Substitutions in a minibinder against a Halobacteriovorax marinus methyltransferase domain protein

The target is the methyltransferase type 12 domain-containing protein from Halobacteriovorax marinus.

Target sequence: MSFYDHQYNNVLSNSYEYSPNNSLLDLIQLFKGQYPSFVPKKALEVGCGAGLHLVNTFEGLQLDGLDISEGAINYVSKENKGQFYCCDFLNFESERKWDLILDGHLLHCLIGASSFDSYFSKVSELLSDKGYLLLEVMCNTRNMDFDEGFYFDERSSVLSDSTKEIRTILTAFEIEQLIQRNGLKIVYLRVDETIKFIPNSIRNESRPSDPDRMRVICLKE

Starting binder sequence: MAKPSRAVLKALRRAITNEFLDDDDGDDDDDEVFSPENLKDFLKDAKDQIKNSLVYKTIFTEEQKKELDSLFDKVLELAKDRNFTKRELREILR

Computed backbone of the complex, before any changes:
């Protein structure tokens, strides 16, 4: 069971109410501000979980979602009109193209640099020409430290708990190189050292030693 | 110089390996041998790859840029009188 499956099991409880991620909403507003003439017709949220962030963002948008969790897809598809795929993104096959892909914090949950390479290859395949990827991802800093019971393997860049691998945390340079080798153009890149990613599910508050937040907008030329 | 940051070490290490896949399996390229002259050219290319990146231009601090230059010079000094394998270079940058 993936980390996201555990999260979405909690979503299925009667007491849970979906709340959008504010950092993803901020990334969407940044994108709209940078590209005010861009009018996507179809968008896909990968790792969409139980809710979509692009709802009501663009006029007439067909908004689709993909997540590996059956529970999450069952929840989100009841409240939204688009196409929903319960699927491992790396194995996803479609003849459809999307003008906009939003990463719902899926990427750093894939294990290993080869999974990141496959991810960007898949994004490049699924984007329409002149389409964009909006990405917000954990990245490695010089000062990372992890909670007791978690182990970070410097060689593989993989974070594990006592039972399984949970995150891959590459440096910003490594992520840039993987994006470019898969034919995507970076048109926006920033690392925000003041807003950290919490790398596990055991805390609600970030620490200065947590991974940095890398924001990237990629273009398929 | 002080210990180079993880970001600088990883950048140079990745540039000299030019591979993100199968790092754990051992690679026949790990036995590739560099003379001091060939290593200088190879490392210059790796350093240029890093310096041309958006991360170097927009994210690296001035301290990290100095760390990269110093690390490059240190590796060249260590290798000036002997041949090195790619494996040995990765271990130095560990």
């Amino acid at each position: 069971m993936s980390f996201y499956d555990h999260q979405y099991n909690n979503v299925l409880s009667n007491s849970y109410e979906y709340s959008p991620n504010n950092s993803l909403l901020d990334l969407i507003q940044l994108f709209k501000g940078q590209y005010p003439s861009f009018v996507p017709k179809k968008a896909l949220e990968v790792g969409c979980g139980a809710g979509l962030h692009l709802v009501n963002t663009f006029e007439g948008l067909q908004l689709d979602g993909l997540d590996i969790s059956e529970g999450a897809i069952n929840y989100v598809s009841k409240e939204n009109k688009g196409q929903f795929y319960c699927c491992d993104f790396l194995n996803f096959e479609s003849e459809r193209k999307w003008d906009l892909i939003l990463d719902g914090h899926l990427l750093h949950c894939l294990i290993g640099a080869s999974s990141f390479d496959s991810y960007f290859s898949k994004v490049s395949e699924l984007l329409s020409d002149k389409g964009y990827l909006l990405l917000e991802v954990m990245c490695n800093t010089r000062n990372m430290d992890f909670d007791e019971g978690f182990y970070f393997d410097e060689r593989s860049s993989v974070l594990s708990d006592s039972t399984k691998e949970i995150r891959t945390i590459l440096t910003a340079f490594e992520i840039e190189q993987l994006i470019q080798r898969n034919g995507l153009k970076i048109v926006y890149l920033r690392v925000d050292e003041t807003i950290k990613f919490i790398p596990n599910s055991i805390r609600n508050e970030s620490r200065p030693s947590d991974p940095d937040r890398m924001r990237v907008i990629c273009l398929k030329e | 110089m002080a210990k180079p940051s993880r970001a600088v070490l990883k950048a140079l290490r990745r540039a000299i390996t030019n591979e993100f896949l199968d790092d754990d399996d051992g690679d026949d390229d790990d036995d590739e041998v560099f003379s001091p002259e060939n290593l200088k050219d190879f490392l210059k290319d790796a350093k240029d790859q890093i310096k041309n990146s958006l991360v170097y231009k927009t994210i690296f601090t001035e301290e990290q840029k100095k760390e990269l230059d110093s690390l490059f010079d240190k590796v060249l000094e260590l290798a000036k009188d002997r041949n090195f394998t790619k494996r040995e270079l990765r271990e130095i940058l560990r």

All structures and binding outcomes here are computed predictions, and none comes from an experiment.

The first mutant carries L9R, in helix 1 of the binder, where the leucine makes no consistent contact with the target. It ranks far lower than the starting sequence. No reliable complex is predicted, and the contacts offer no explanation. The start remains the parent sequence, the design on which the next mutant is built.

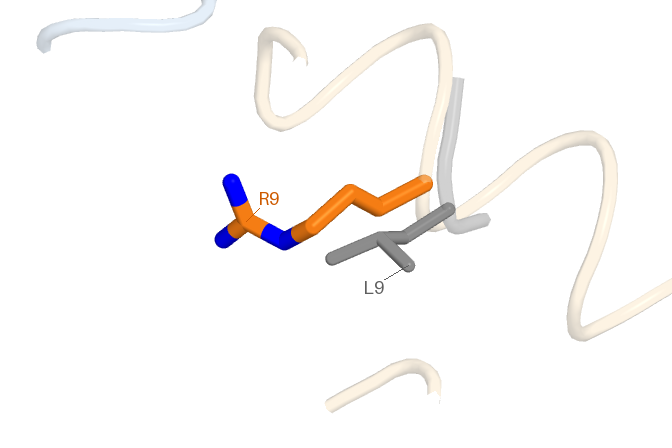
Close-up of L9R with no target residue near enough to draw; in all close-ups the old side chain is gray, the new one orange and target residues blue. Only one of the repeated predictions is pictured each time, with dashes for its possible hydrogen bonds; only those that persist from model to model count as bonds in the text.

E91Y changes a glutamate in binder helix 5 that also lacks a stable partner on the target. Predicted binding is much weaker, with no dependable placement of the binder, so E91 stays. The target's R155 lies nearby, and losing a negative charge in its vicinity may matter.

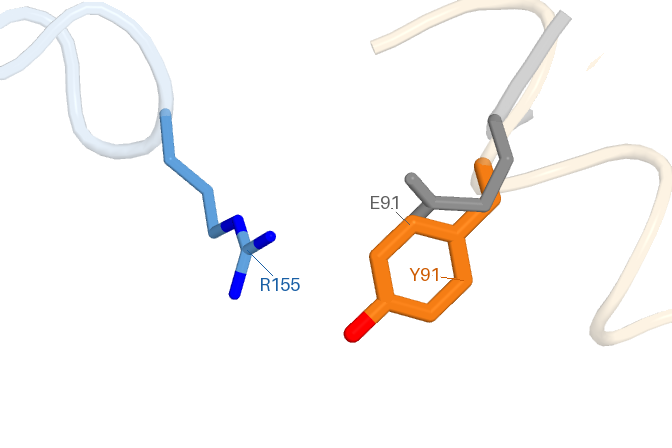
E91Y shown with target residue R155.

In binder helix 3, I59 lies against L189, R190 and V191 of the target, and I59V shortens it by one carbon. This mutant ranks higher and becomes the parent sequence. The valine touches only V191. Perhaps the smaller branched side chain lets the helix settle more comfortably against the target's strand.

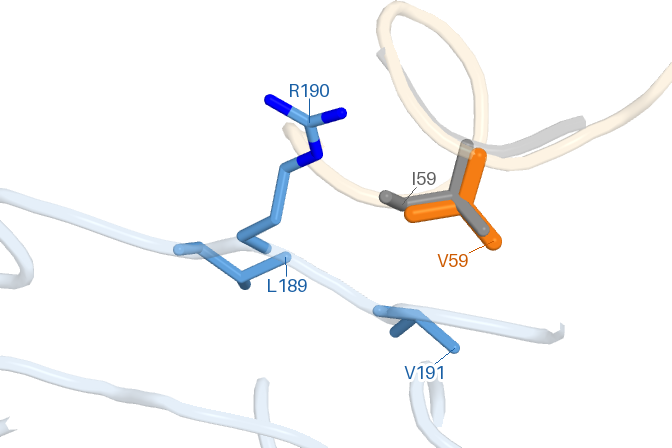
I59V beside target residues L189, R190 and V191.

Next, K10E is paired with E67D. The binder's K10, in helix 1, hydrogen bonds to the target's S157 and E154 backbone and rests against T171 and E174, while E67 in helix 4 has no regular contact. The pair ranks far lower, yields no credible complex and is dropped. Reversing a charge between target glutamates is the likelier cause, although neither substitution is tested alone.

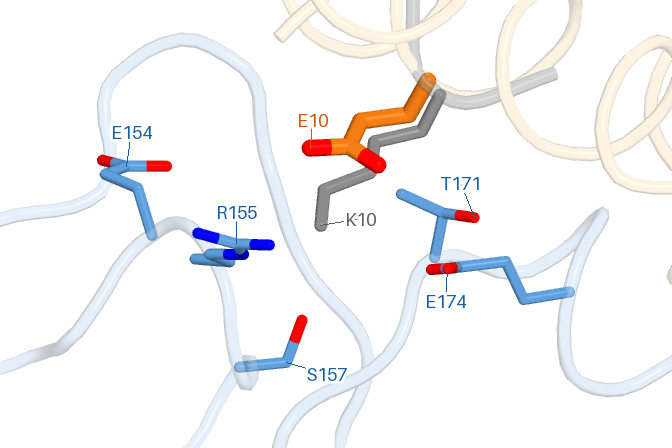
K10E with target residues E154, R155, S157, T171 and E174.

L21I and L54F also come together. L21 in helix 1 touches the target's S114, and L54 in helix 3 lies against I186 while its backbone hydrogen bonds to E176. Predicted binding is weaker, and both leucines are retained. I21 loses S114, whereas F54 keeps the old contacts and adds L189. Elsewhere, the binder's R94 meets the target's R155 and the binder's R13 no longer sits close to it. Either substitution could be responsible for the decline.

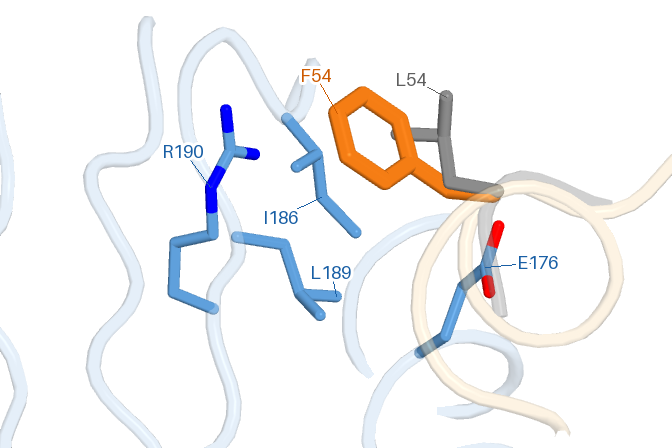
L54F among target residues E176, I186, L189 and R190.

E63D shortens a helix 4 glutamate that has no persistent contact with the target. The ranking is essentially unchanged, and the parent sequence stands. The aspartate finds no partner either, as might be expected of a conservative change at an unengaged position.

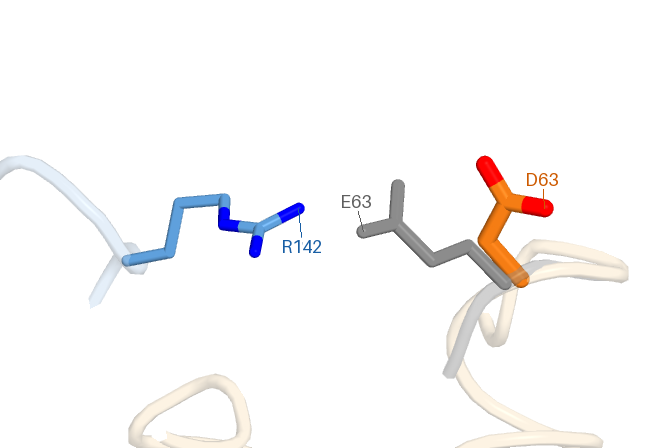
E63D and the target's R142.

L9R is now made in the parent sequence containing V59, where L9 still has no lasting contact. Here it ranks higher and is carried forward. R9 just grazes the target's E154, but its neighbors rearrange. The binder's R6 gives up its salt bridge to E154 for contact with F152 and a hydrogen bond to S157, and K10 trades S157 for the backbone of R155. Extra positive charge plausibly suits this acidic spot. Yet only I59V separates this mutant from the first, and the contacts do not account for the reversal, so the benefit cannot be assumed in other backgrounds.

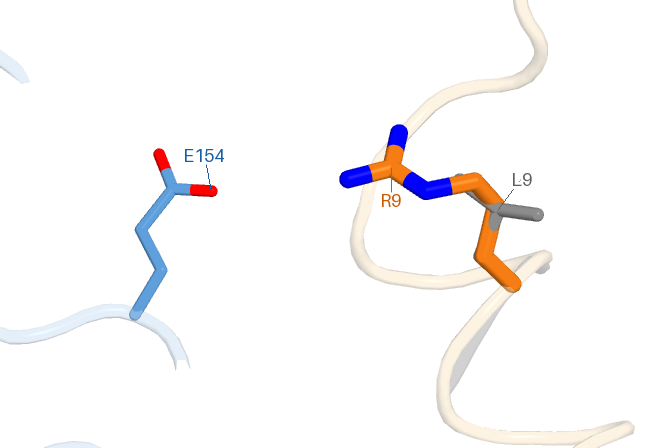
L9R next to the target's E154.

I50 in binder helix 2 leans on the ring of the target's F173, and I50S replaces it with a small polar residue. Predicted binding falls sharply, and I50 is kept. The binder has no trustworthy position on the target, probably because serine cannot provide the hydrophobic cover that isoleucine gives F173.

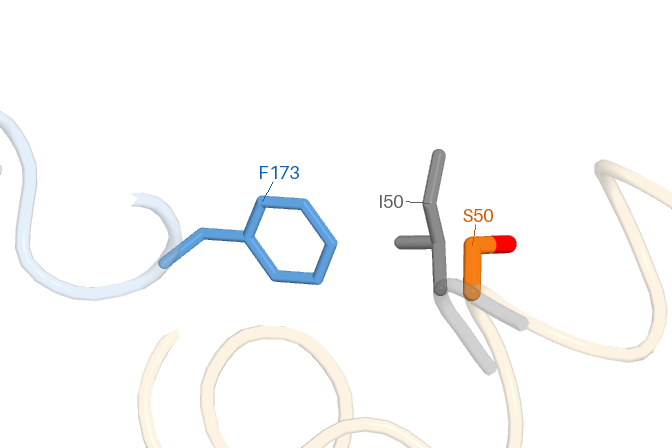
I50S with the target's F173.

Q64L removes a helix 4 amide that hydrogen bonds to the backbone of the target's T141. The mutant ranks about level with the parent sequence and is not adopted. The leucine only brushes the target's R142, while the binder's E63 and E67 form salt bridges with that arginine. These may offset the lost hydrogen bond, or the bond may be worth little.

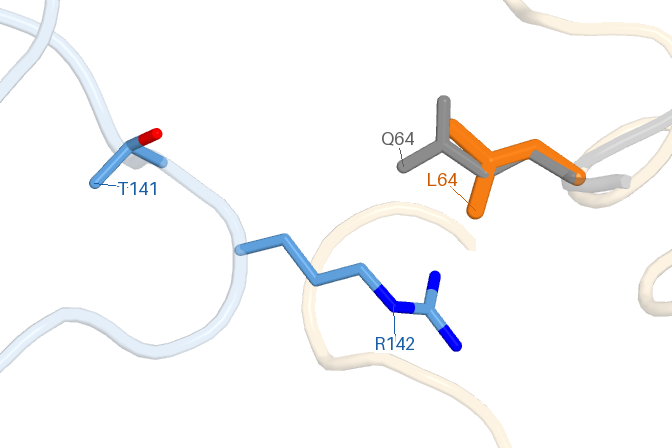
Q64L near target residues T141 and R142.

D24, in a binder loop, forms a salt bridge with the target's R155, and D24N neutralizes it. Predicted binding hardly moves, so the parent sequence is unchanged. The asparagine makes no sustained contact, which suggests that this particular ion pair is dispensable.

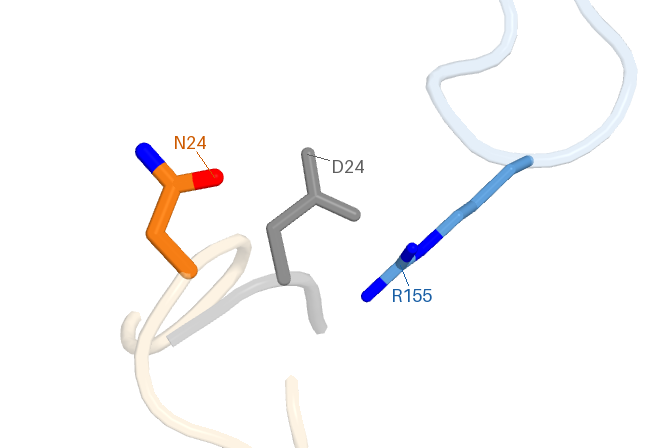
D24N and the target's R155.

R6H alters a helix 1 arginine that hydrogen bonds to the target's N140, S157 and E154 backbone and lies along F152 and E154. It ranks far lower, with no convincing bound arrangement, and R6 stays. Histidine is shorter and mostly uncharged, so it presumably cannot span the partners that arginine reaches.

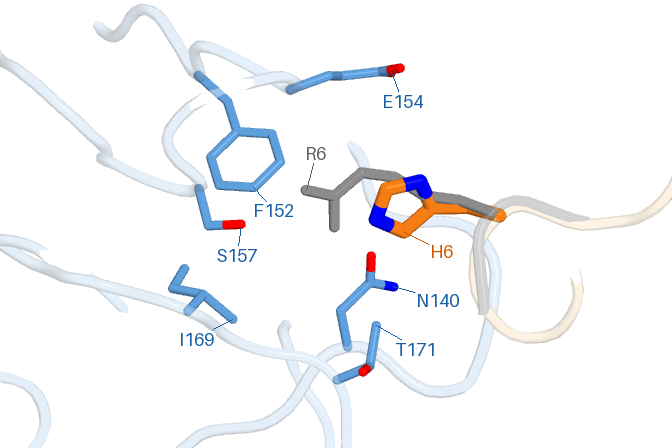
R6H with target residues N140, F152, E154, S157, I169 and T171.

L54F is then made alone. In the current parent sequence, L54 touches the target's I186 and L189 and keeps its backbone hydrogen bond to E176. Predicted binding is far weaker, the binder cannot be placed with confidence, and the leucine remains. Both mutants containing F54 lose ground, which suggests that a rigid ring fits this site poorly, even though it could be accommodated in the earlier background.

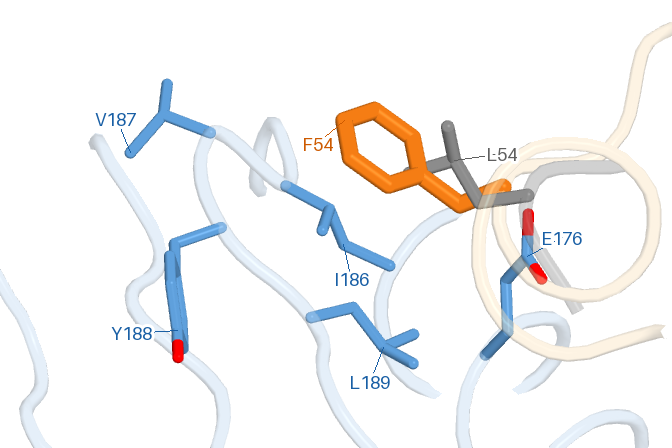
L54F alongside target residues E176, I186, V187, Y188 and L189.

The next mutant combines R14F and V55T. R14 in helix 1 makes a salt bridge with the target's E174. V55 in helix 3 sits against A172, F173, E176 and L189, with a backbone hydrogen bond to E176. This mutant ranks higher, and both substitutions enter the parent sequence. F14 spreads across F173, E174, Q177 and L178 of the target, while the binder's F20 loses its contacts with E174 and Q177. T55 keeps valine's contacts and adds a hydrogen bond to E176, and the binder's Q49 gains one to Q177. Broader nonpolar contact and a hydroxyl on a valine-shaped side chain are both plausible gains, but their contributions cannot be separated.

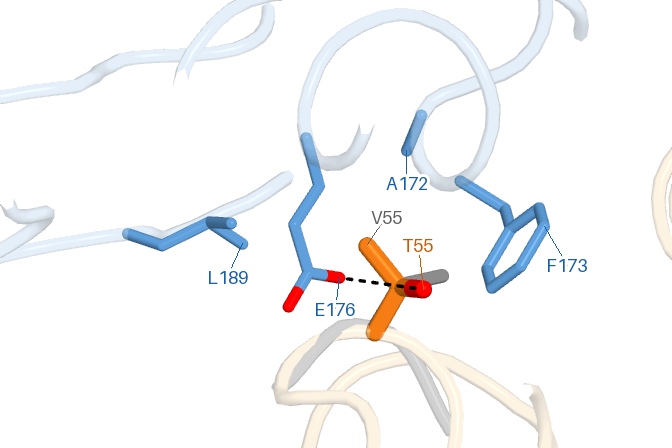
V55T among target residues A172, F173, E176 and L189.

Q49R and E91D are introduced together. Q49 in helix 2 has that hydrogen bond to the target's Q177, and E91 by now forms a salt bridge with R155. The result is a much lower rank, and neither is kept. R49 makes only glancing contact with Q177, and D91 loses R155. The binder's D23 pairs with R155 and its L21 touches S114, but these apparently do not make up for the losses.

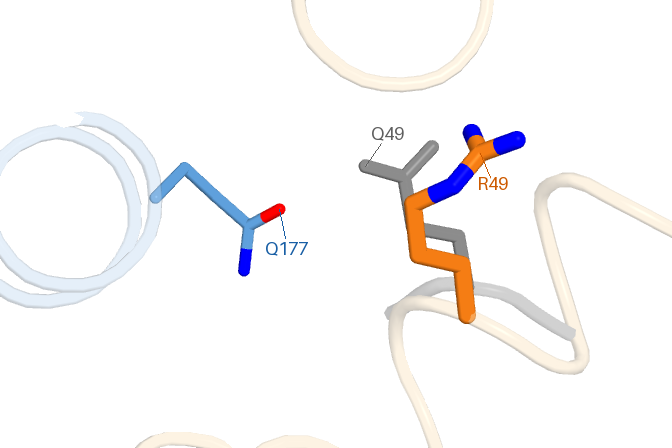
Q49R beside the target's Q177.

E91D by itself tests the glutamate that pairs with the target's R155. Predicted binding is weaker, though by less than in the double mutant, and E91 is retained. The aspartate again makes no stable contact. The binder's R6 gains contact with E154, and its F20 with A113 and E174. Since aspartate keeps the charge, reach seems to matter here as well. The milder drop also suggests that Q49R carries a cost of its own.

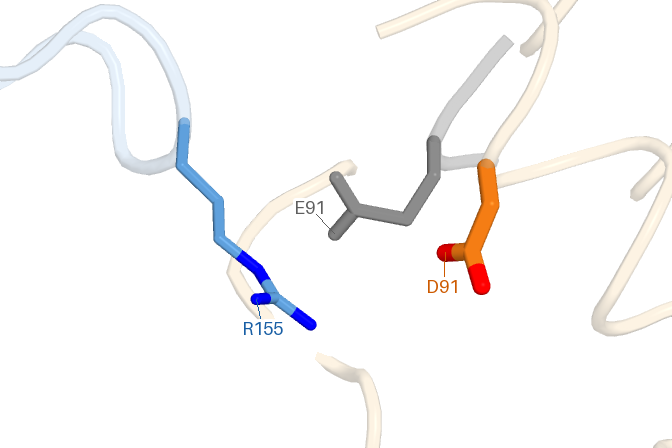
E91D with the target's R155.

A11S adds a hydroxyl to a helix 1 alanine that sits against the target's F173. The mutant ranks lower and is set aside. S11 still touches F173, as the binder's A15 now does, but R6 loses its hydrogen bonds to N140, S157 and the I169 backbone, moving against E154 while K10 takes over S157. A polar group beside the ring may nudge the helix enough to disturb R6.

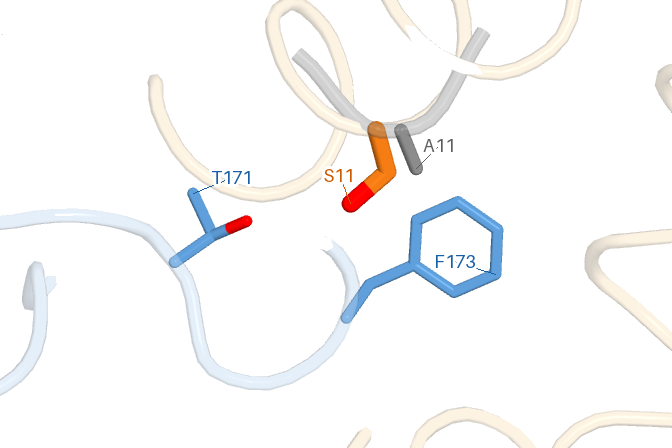
A11S near target residues T171 and F173.

S5D places an acid in the loop before helix 1, where the serine currently has no regular contact. Predicted binding weakens, so S5 stays. D5 does form a salt bridge with the target's R142. However, the binder's R6 leaves F152, S157 and the I169 backbone for the backbone of T141, and K10 picks up S157. The new ion pair seems to come at the price of a better position for R6.

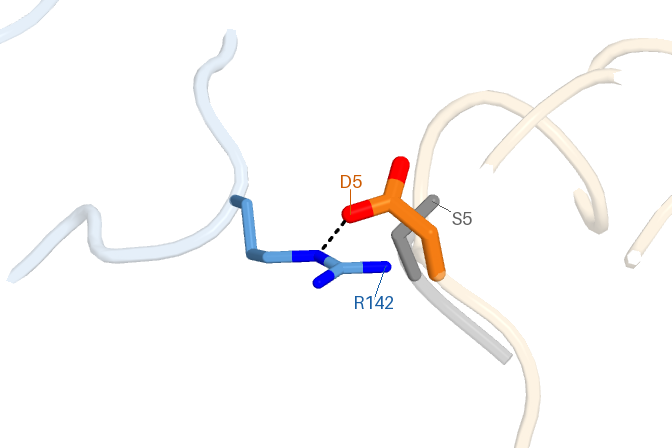
S5D with the target's R142.

Y56G removes the side chain of a helix 3 tyrosine that has no consistent contact with the target. It ranks lower, and the tyrosine is kept. Glycine makes no contact either, and the binder's F20 gains one with A113, so the interface does not explain the decline. Glycine may loosen the helix that presents L54, T55 and V59.

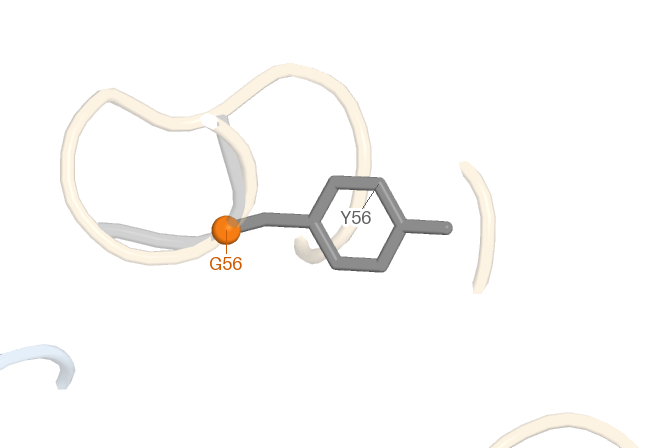
Y56G, with no target residue close enough to be drawn.

The best design overall is the one reached with R14F and V55T, which also carries L9R and I59V. It ranks far higher than the start, and its interface is predicted with confidence.

Final binder sequence: MAKPSRAVRKALRFAITNEFLDDDDGDDDDDEVFSPENLKDFLKDAKDQIKNSLTYKTVFTEEQKKELDSLFDKVLELAKDRNFTKRELREILR

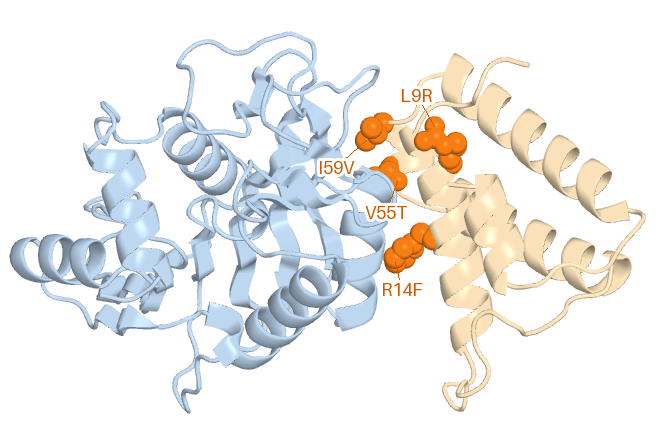
The whole final complex, with the target pale blue, the binder pale orange and side chains that differ from the start as orange spheres.

The predictions favor a binder that surrounds the target's F173 with largely nonpolar side chains: alanine at 11, isoleucine at 50 and phenylalanine at 14, which also reaches Q177 and L178. Serine at 11 or 50 is disfavored. Along helix 3 they favor modest sizes, with leucine at 54 against I186, threonine at 55 hydrogen bonding to E176, and valine at 59 against V191. The evidence for F14 and T55 is joint. A phenylalanine at 54 or a glycine at 56 is best avoided.

On the polar side, the predictions favor long basic residues in helix 1: arginine at 6 reaching the target's N140, F152, S157 and I169, lysine at 10 by the E154 and R155 backbone and, depending on background, arginine at 9, which pairs with E154 in the final design. They prefer glutamate at 91 for R155 and probably glutamine at 49 for Q177, while positions 24, 63 and 64 tolerate the changes tried. Substitutions that displace R6 from these partners are predicted to weaken binding, even when they bring a new salt bridge.